# Nanobody variants against UniProt Q9VXT7

Target, the protein with UniProt accession Q9VXT7: MPRPVLLIHGGAGDISDSRIAGKFAGIKQALRSAWGLLSPDNGSGGGSALDAVEAAVRSMELDENFNAGYGSCLNTSGQVELEASLMEGRDLRAGCITLLRDVMHPITVARRLMEKQRHTFLGGAAAQELALATGSERLQPGALVTEGARLTLKEFEDQVAQGKDPFFARTELTDDKPVPKTDPSGE

Starting nanobody (VHH): QVQLQESGGGLVQPGGSLRLSCAASGFTFSSYVMSWVRQAPGKGLEVVSDISGSGGRTTYADSVKGRFTISRDNAKNTLYLQMNSLKPEDTAVYYCARDKIFYAGKFYAAYDFWYRGPGTQVTVSS

The two are predicted to dock like this:
């Protein structure tokens, strides 16, 4: 009696109290958008675990509350560099994409790599060519940049200018006692 | 042992209202995200609404936004769904479910609906 299960992890970084509501709404939206693809009443070609995982990640890529696609962290040049990977369990096929730019759904490019190419891992110009050749739209430069991501980069730059190490300041403050912000796991 | 028991279903005309309740026991109710899930005849499970442990955060499926309101009373270990402006499409068995969350302070969310009640029937018909 197989029951489908869908689990989404919303990221490992610190989450400020001001961002919890957006992440809660966003992770639930991703679950709802993908769950129907696992439903028993979806018996035509759309009910695979790959379809559900892709749909969940595409939802998060559209959501500025997650570091994926729209709203991704910026590199030190103020640009979004995209990565995604996908693996399926039946045959252990995988597709991995890095250094992709100006594409809304890198997870779909990773799936196309897994399904249609001999390479497991593709980056840069080759990944860009695959994305466009398989129907991804090239966005205008900057379309994936959000104000929140700019502010985060600004804070990073300010700390560096003050002689601080912004990669470790929060780690020192949060490593001792993480505090629950929403529901604890009972598992 | 986790126990969930829904009540409040029934037959109602289109445009009518119902209020569902779910009594919870066997776990720390206020610590868990709770969901209302429905199954229309011949269909799979659709997640209708979710509510955080404190009640401060809610989400809704697009099909019910503006018509349904999820709430909880943590002192009474009870989950509610107020359903207004009911449509024939809302005809379903409605289940109360406890969401599976793995670690406090991190955003894991899962749907498996292992922990749900037996459901309550809602029928919207002329």
């Amino acid at each position: 009696m197989p029951r489908p299960v869908l689990l989404i992890h919303g990221g490992a970084g610190d989450i400020s109290d001001s961002r919890i509501a957006g992440k809660f709404a966003g992770i639930k939206q991703a679950l709802r958008s993908a769950w129907g693809l696992l439903s028993p009443d979806n018996g035509s070609g759309g009910g695979s675990a790959l379809d559900a995982v892709e749909a969940a990640v595409r939802s998060m890529e559209l959501d500025e509350n997650f570091n994926a696609g729209y709203g991704s962290c910026l590199n030190t040049s103020g640009q979004v560099e995209l990565e995604a990977s996908l693996m399926e369990g039946r045959d252990l096929r995988a597709g991995c994409i890095t250094l992709l730019r100006d594409v809304m759904h890198p997870i779909t490019v990773a799936r196309r790599l897994m399904e249609k190419q001999r390479h497991t891992f593709l980056g840069g110009a080759a990944a860009q060519e695959l994305a466009l050749a398989t129907g991804s739209e090239r966005l205008q430069p900057g379309a994936l940049v959000t104000e929140g991501a700019r502010l985060t980069l600004k804070e990073f730059e300010d700390q560096v200018a003050q002689g601080k190490d912004p990669f470790f300041a929060r780690t020192e403050l949060t490593d001792d006692k993480p505090v629950p912000k929403t529901d604890p796991s009972g598992e | 042992q986790v126990q969930l028991q829904e009540s409040g279903g029934g037959l109602v005309q289109p445009g009518g209202s119902l209020r569902l309740s779910c009594a919870a026991s066997g776990f720390t109710f206020s610590s868990y995200v709770m969901s209302w899930v429905r199954q229309a005849p011949g269909k799979g499970l659709e997640v209708v609404s979710d509510i955080s442990g404190s009640g401060g955060r809610t989400t809704y499926a697009d099909s019910v936004k503006g018509r349904f309101t999820i709430s909880r009373d943590n002192a009474k270990n009870t989950l509610y769904l107020q359903m207004n402006s009911l449509k024939p499409e809302d005809t379903a068995v409605y289940y109360c479910a406890r969401d599976k969350i793995f670690y406090a302070g991190k955003f894991y969310a899962a749907y498996d609906f292992w922990y749900r009640g037996p459901g309550t029937q809602v029928t919207v018909s002329s």

The binder's CDR3 pairs with a target strand, Leu6 to Gly10, while CDR2 faces a helix bearing target Phe24, Lys28 and Arg32. All three CDRs meet the tail of the target chain near Asp183. Numbering is sequential along each chain, not by an antibody scheme.

None of these binders was made or tested; all structures and binding effects are predictions. Each variant is built on and compared with the reference, the best design so far.

## The CDR loops at the target's tail and helix

What does Phe102→His do in CDR3?

Prediction: Computed binding goes up sharply, and this variant becomes the reference. Phe102 has no steady target contact, whereas histidine grazes target Thr182. That touch hardly explains so large a gain. The loop may settle differently, since binder Tyr103 now meets target Ile20, and binder Phe107 reaches target Gly10 and Phe66.

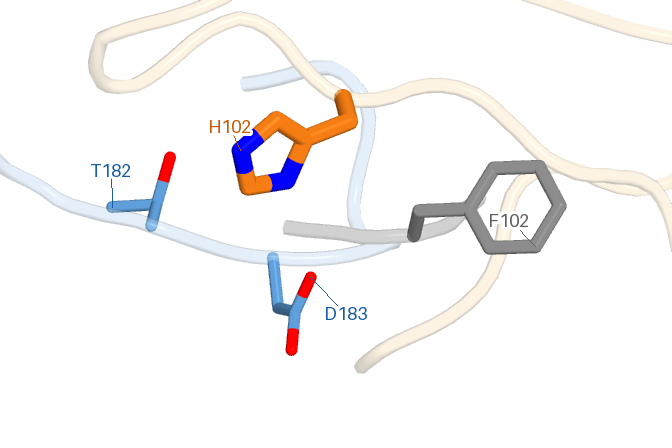
Phe102→His near target Thr182 and Asp183, with the old binder laid onto the new pose, the old side chain gray, the new one orange and target residues blue. Here and below, any dashes link polar atoms that lie close in one sampled model; some don't hold up in repeat predictions, and the text doesn't count them.

How does Ser54→Lys in CDR2 fare with Tyr111→Phe in CDR3?

Prediction: The pair comes out far behind. In the reference, Ser54 hydrogen-bonds to target Glu187, while Tyr111 pairs with the backbone of target Leu6 and lies against Lys28, Leu31, Arg32 and Trp35. The variant cannot be placed reliably. Lysine's length or the missing tyrosine hydroxyl could be responsible.

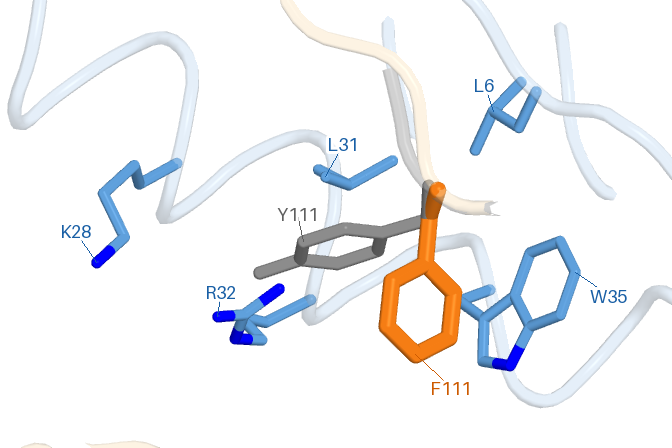
Tyr111→Phe with target Leu6, Lys28, Leu31, Arg32 and Trp35.

What follows from Ala104→Thr in CDR3?

Prediction: Predicted binding is greatly reduced. Ala104 rests against target Thr182, and with threonine no dependable pose emerges. A side chain that branches close to the backbone may fit this spot poorly.

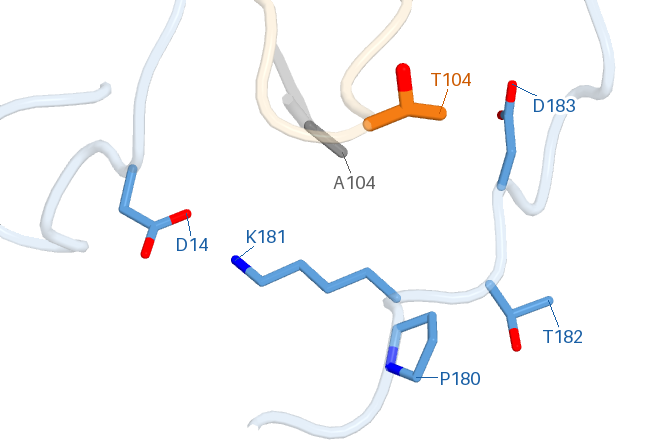
Ala104→Thr with target Asp14 and Pro180 to Asp183.

What about Asp99→Glu with Ala104→Arg, both in CDR3?

Prediction: This variant is predicted to bind more weakly. Glu99 keeps the salt bridge to target Lys28, and residue 104 trades target Thr182 for Val179. Binder Asp50 loses its own bridge to Lys28, and binder Val33 leaves target Phe24. Either longer side chain might disturb the fit against the helix.

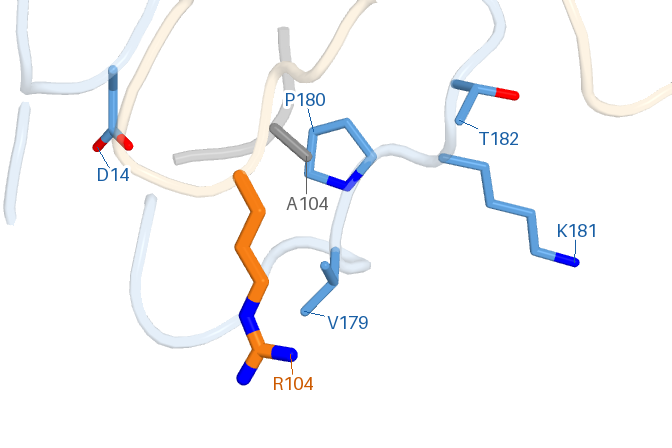
Ala104→Arg with target Asp14 and Val179 to Thr182.

How does Val33→Ala in CDR1 combine with Ala104→Ser?

Prediction: The variant comes out slightly ahead, and both edits are carried forward. Residue 33 gives up target Phe24 but keeps its backbone hydrogen bond to Pro184. Ser104 exchanges the contact with target Thr182 for hydrogen bonds to the backbone of Pro180 and Lys181. A small hydroxyl-bearing side chain plausibly suits exposed backbone, though neither edit can be credited alone.

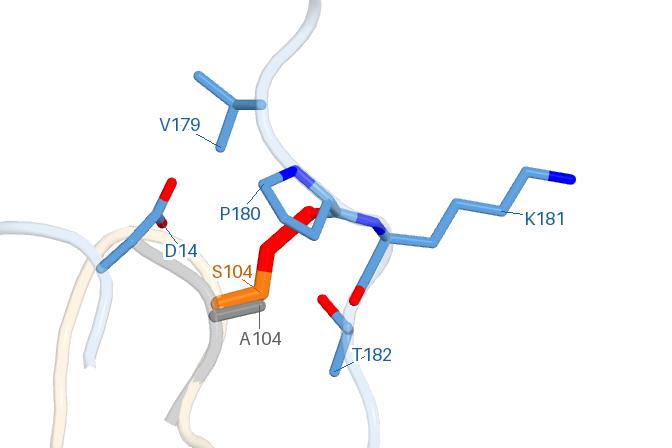
Ala104→Ser with target Asp14 and Val179 to Thr182.

What happens with Asp50→Asn in CDR2 and Ser104→Ala?

Prediction: Computed binding goes down steeply, leaving no trustworthy pose. In the reference, Asp50 forms salt bridges with target Lys28 and Arg32, which neutral asparagine cannot do. Alanine also lacks the hydroxyl that Ser104 offers the target's tail. Either loss could matter.

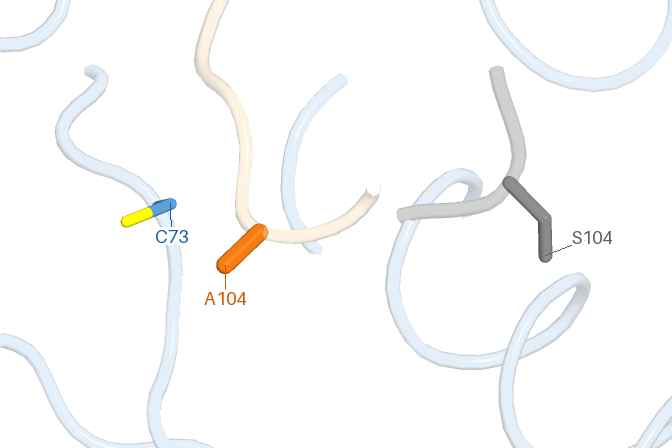
Ser104→Ala with target Cys73, the old binder laid onto the new pose.

And Ser52→Gln in CDR2 with Ser104→Ala?

Prediction: This pair falls far behind the reference and has no reliable pose. Ser52 sits among target Phe24, Gly186 and Glu187, hydrogen-bonding to the last, so glutamine may be too large. The loss of the Ser104 hydroxyl may also contribute.

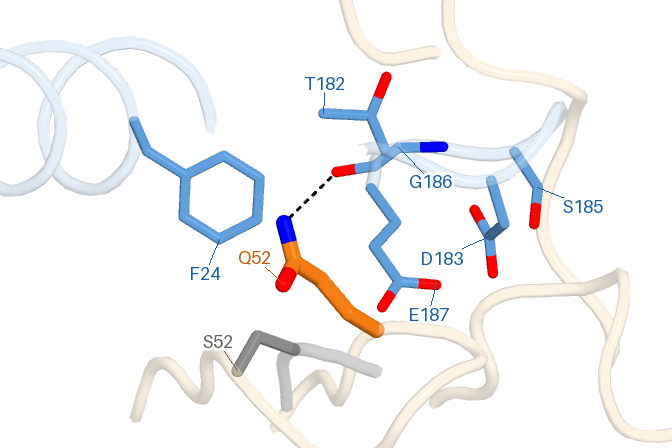
Ser52→Gln with target Phe24, Thr182, Asp183 and Ser185 to Glu187.

What does Ser104→Ala do alongside Phe113→Trp in CDR3?

Prediction: Much weaker binding is predicted, again without a dependable pose. Phe113 lies against target Trp35, where a larger ring may not fit. However, all three variants carrying Ser104→Ala fare badly, so that edit could be the common cause. Alanine is tolerated at 104 in the earlier references, but those have Val33.

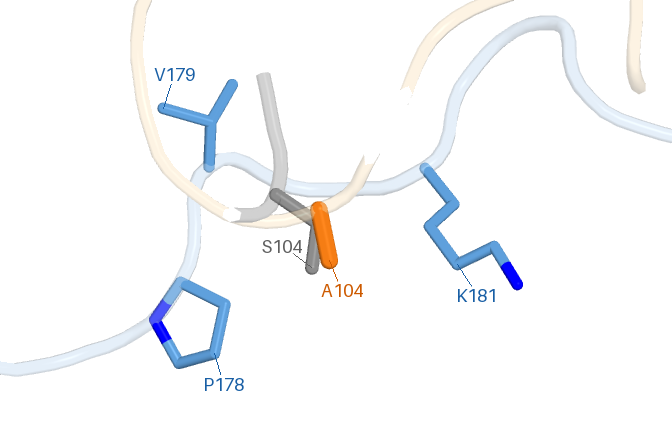
Ser104→Ala with target Pro178, Val179 and Lys181, the old binder laid onto the new pose.

## CDR3 along the target's N-terminal strand

What is the effect of Lys106→Leu?

Prediction: Predicted binding is essentially unchanged, and the reference keeps lysine. Both side chains lean on target His9, which suggests that swapping the positive charge for a hydrophobic group achieves little here.

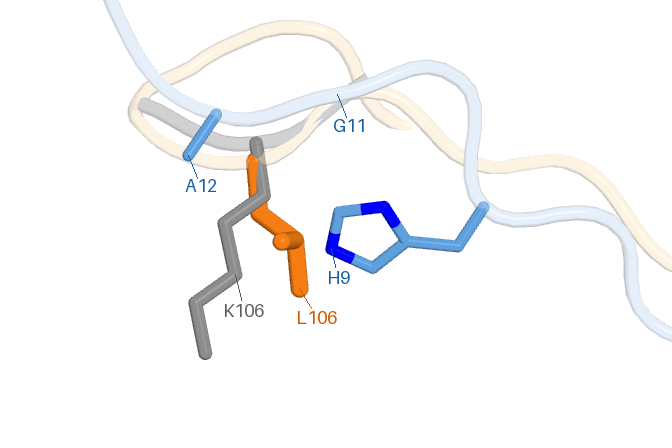
Lys106→Leu with target His9, Gly11 and Ala12.

What is the effect of Lys106→Asp?

Prediction: The variant is predicted to bind more tightly and becomes the reference. Aspartate keeps the contact with target His9 and adds a hydrogen bond to it, while binder Thr59 regains target Lys28. Since leucine also removes the positive charge without benefit, the gain probably comes from giving histidine a hydrogen-bond acceptor.

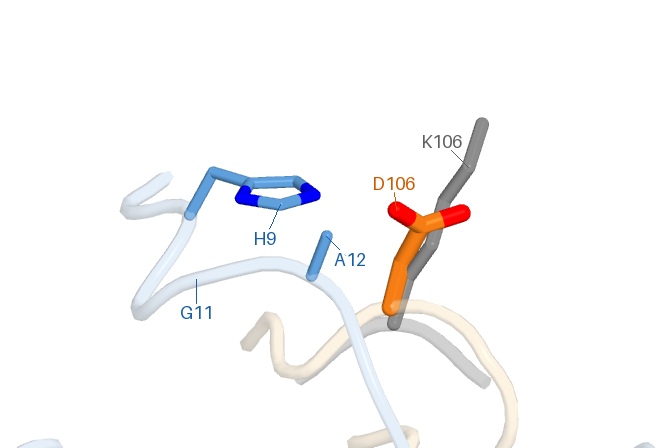
Lys106→Asp with target His9, Gly11 and Ala12.

How does Trp114→Gln compare?

Prediction: It comes out about level, so tryptophan stays. Either residue lies against target Arg3, and several backbone hydrogen bonds are exchanged elsewhere. This contact does not appear to need an aromatic ring.

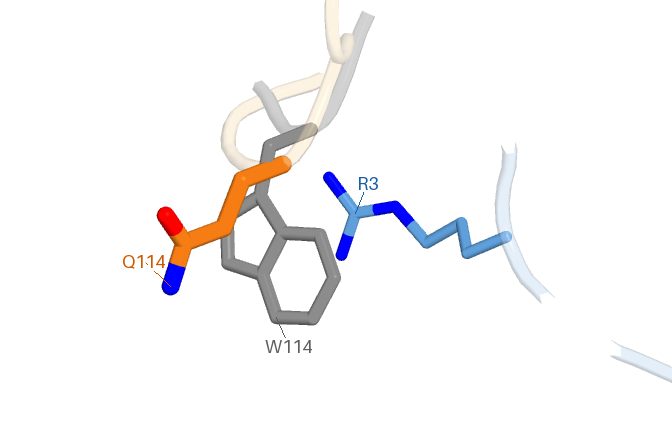
Trp114→Gln with target Arg3.

What does Asp112→Ser change?

Prediction: Computed binding goes down. Both residues touch target Val5, so the local contacts do not explain the drop. Farther away, the binder's framework gains backbone hydrogen bonds to target Ser39, Pro40 and Asn42, and binder Thr59 loses target Lys28, perhaps reflecting a less favorable seating.

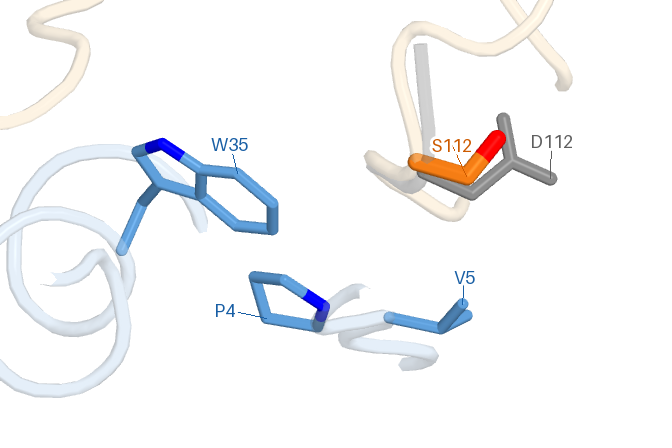
Asp112→Ser with target Pro4, Val5 and Trp35.

## CDR3 and CDR2 beside the target's tail

What happens with His102→Glu in CDR3?

Prediction: Predicted binding is sharply reduced. In the reference, His102 hydrogen-bonds to the backbone of target Lys181; glutamate bonds to Thr182 instead. The pose shifts, and binder Ser31, Ala33 and Leu45 lose backbone bonds to target Ser185, Pro184 and Trp35, respectively. Histidine can donate a hydrogen bond, unlike phenylalanine or charged glutamate, which may explain its advantage over both.

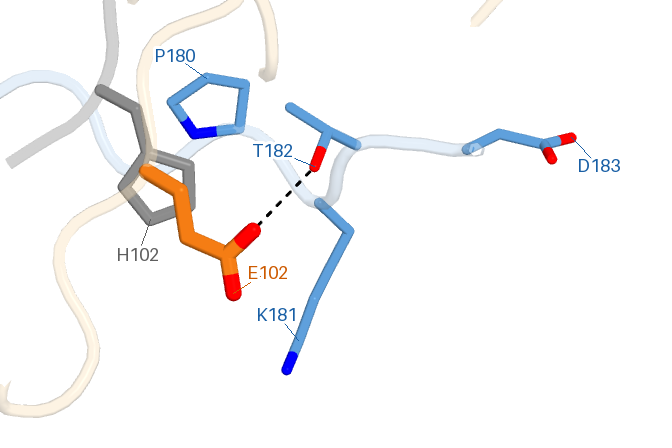
His102→Glu with target Pro180 to Asp183.

How does Gly53→Gln fare in CDR2?

Prediction: It comes out behind the reference. Gly53 makes backbone hydrogen bonds to target Ser185 and Glu187, whereas glutamine bonds to the backbone of Lys177. Binder Ser31, Ala33 and Ser52 also lose their bonds to the tail's tip. Adding a side chain seems to push the tail into a different arrangement.

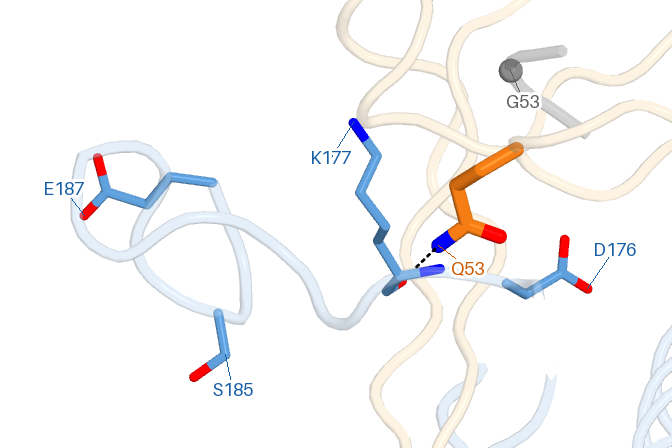
Gly53→Gln with target Asp176, Lys177, Ser185 and Glu187.

## The whole interface

The best design overall: QVQLQESGGGLVQPGGSLRLSCAASGFTFSSYAMSWVRQAPGKGLEVVSDISGSGGRTTYADSVKGRFTISRDNAKNTLYLQMNSLKPEDTAVYYCARDKIHYSGDFYAAYDFWYRGPGTQVTVSS

It carries Val33→Ala, Phe102→His, Ala104→Ser and Lys106→Asp. It comes out far ahead of the start in the prediction, and its interface is modelled with moderate confidence.

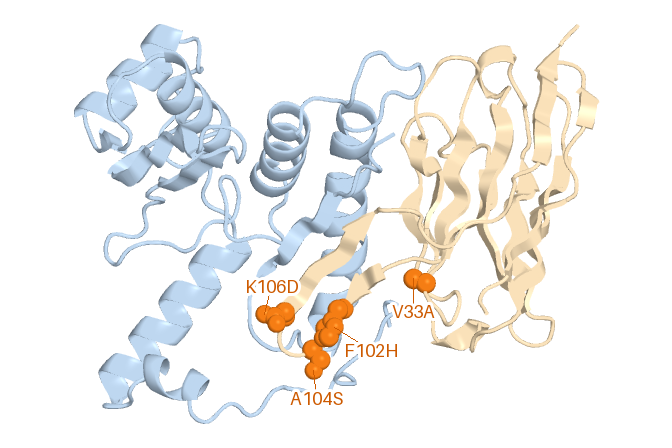
The final complex, with the target pale blue, the binder pale orange and side chains that differ from the start as orange spheres.

What does this target want from a binder?

The predictions favor a CDR3 that pairs with the target strand through the backbones of Phe107, Ala109 and Tyr111, with aromatic side chains reaching the helix. Binder Asp50 and Asp99 meet target Lys28, and Asp50 also bridges to Arg32. These roles rest on modelled contacts, as no single edit isolates them.

The clearest preferences are histidine at binder position 102, beside the tail, and aspartate at 106, beside target His9. Glycine at 53 and aspartate at 112 also beat their replacements, while 114 accepts glutamine. With less certainty, the predictions favor small residues facing the tail: alanine at 33 and serine at 52, 54 and 104.

They argue against glutamate at 102, threonine at 104 and added bulk at 52 to 54. Removing the charge at 50 or altering the rings at 111 and 113 also looks risky, although that evidence comes only from paired edits.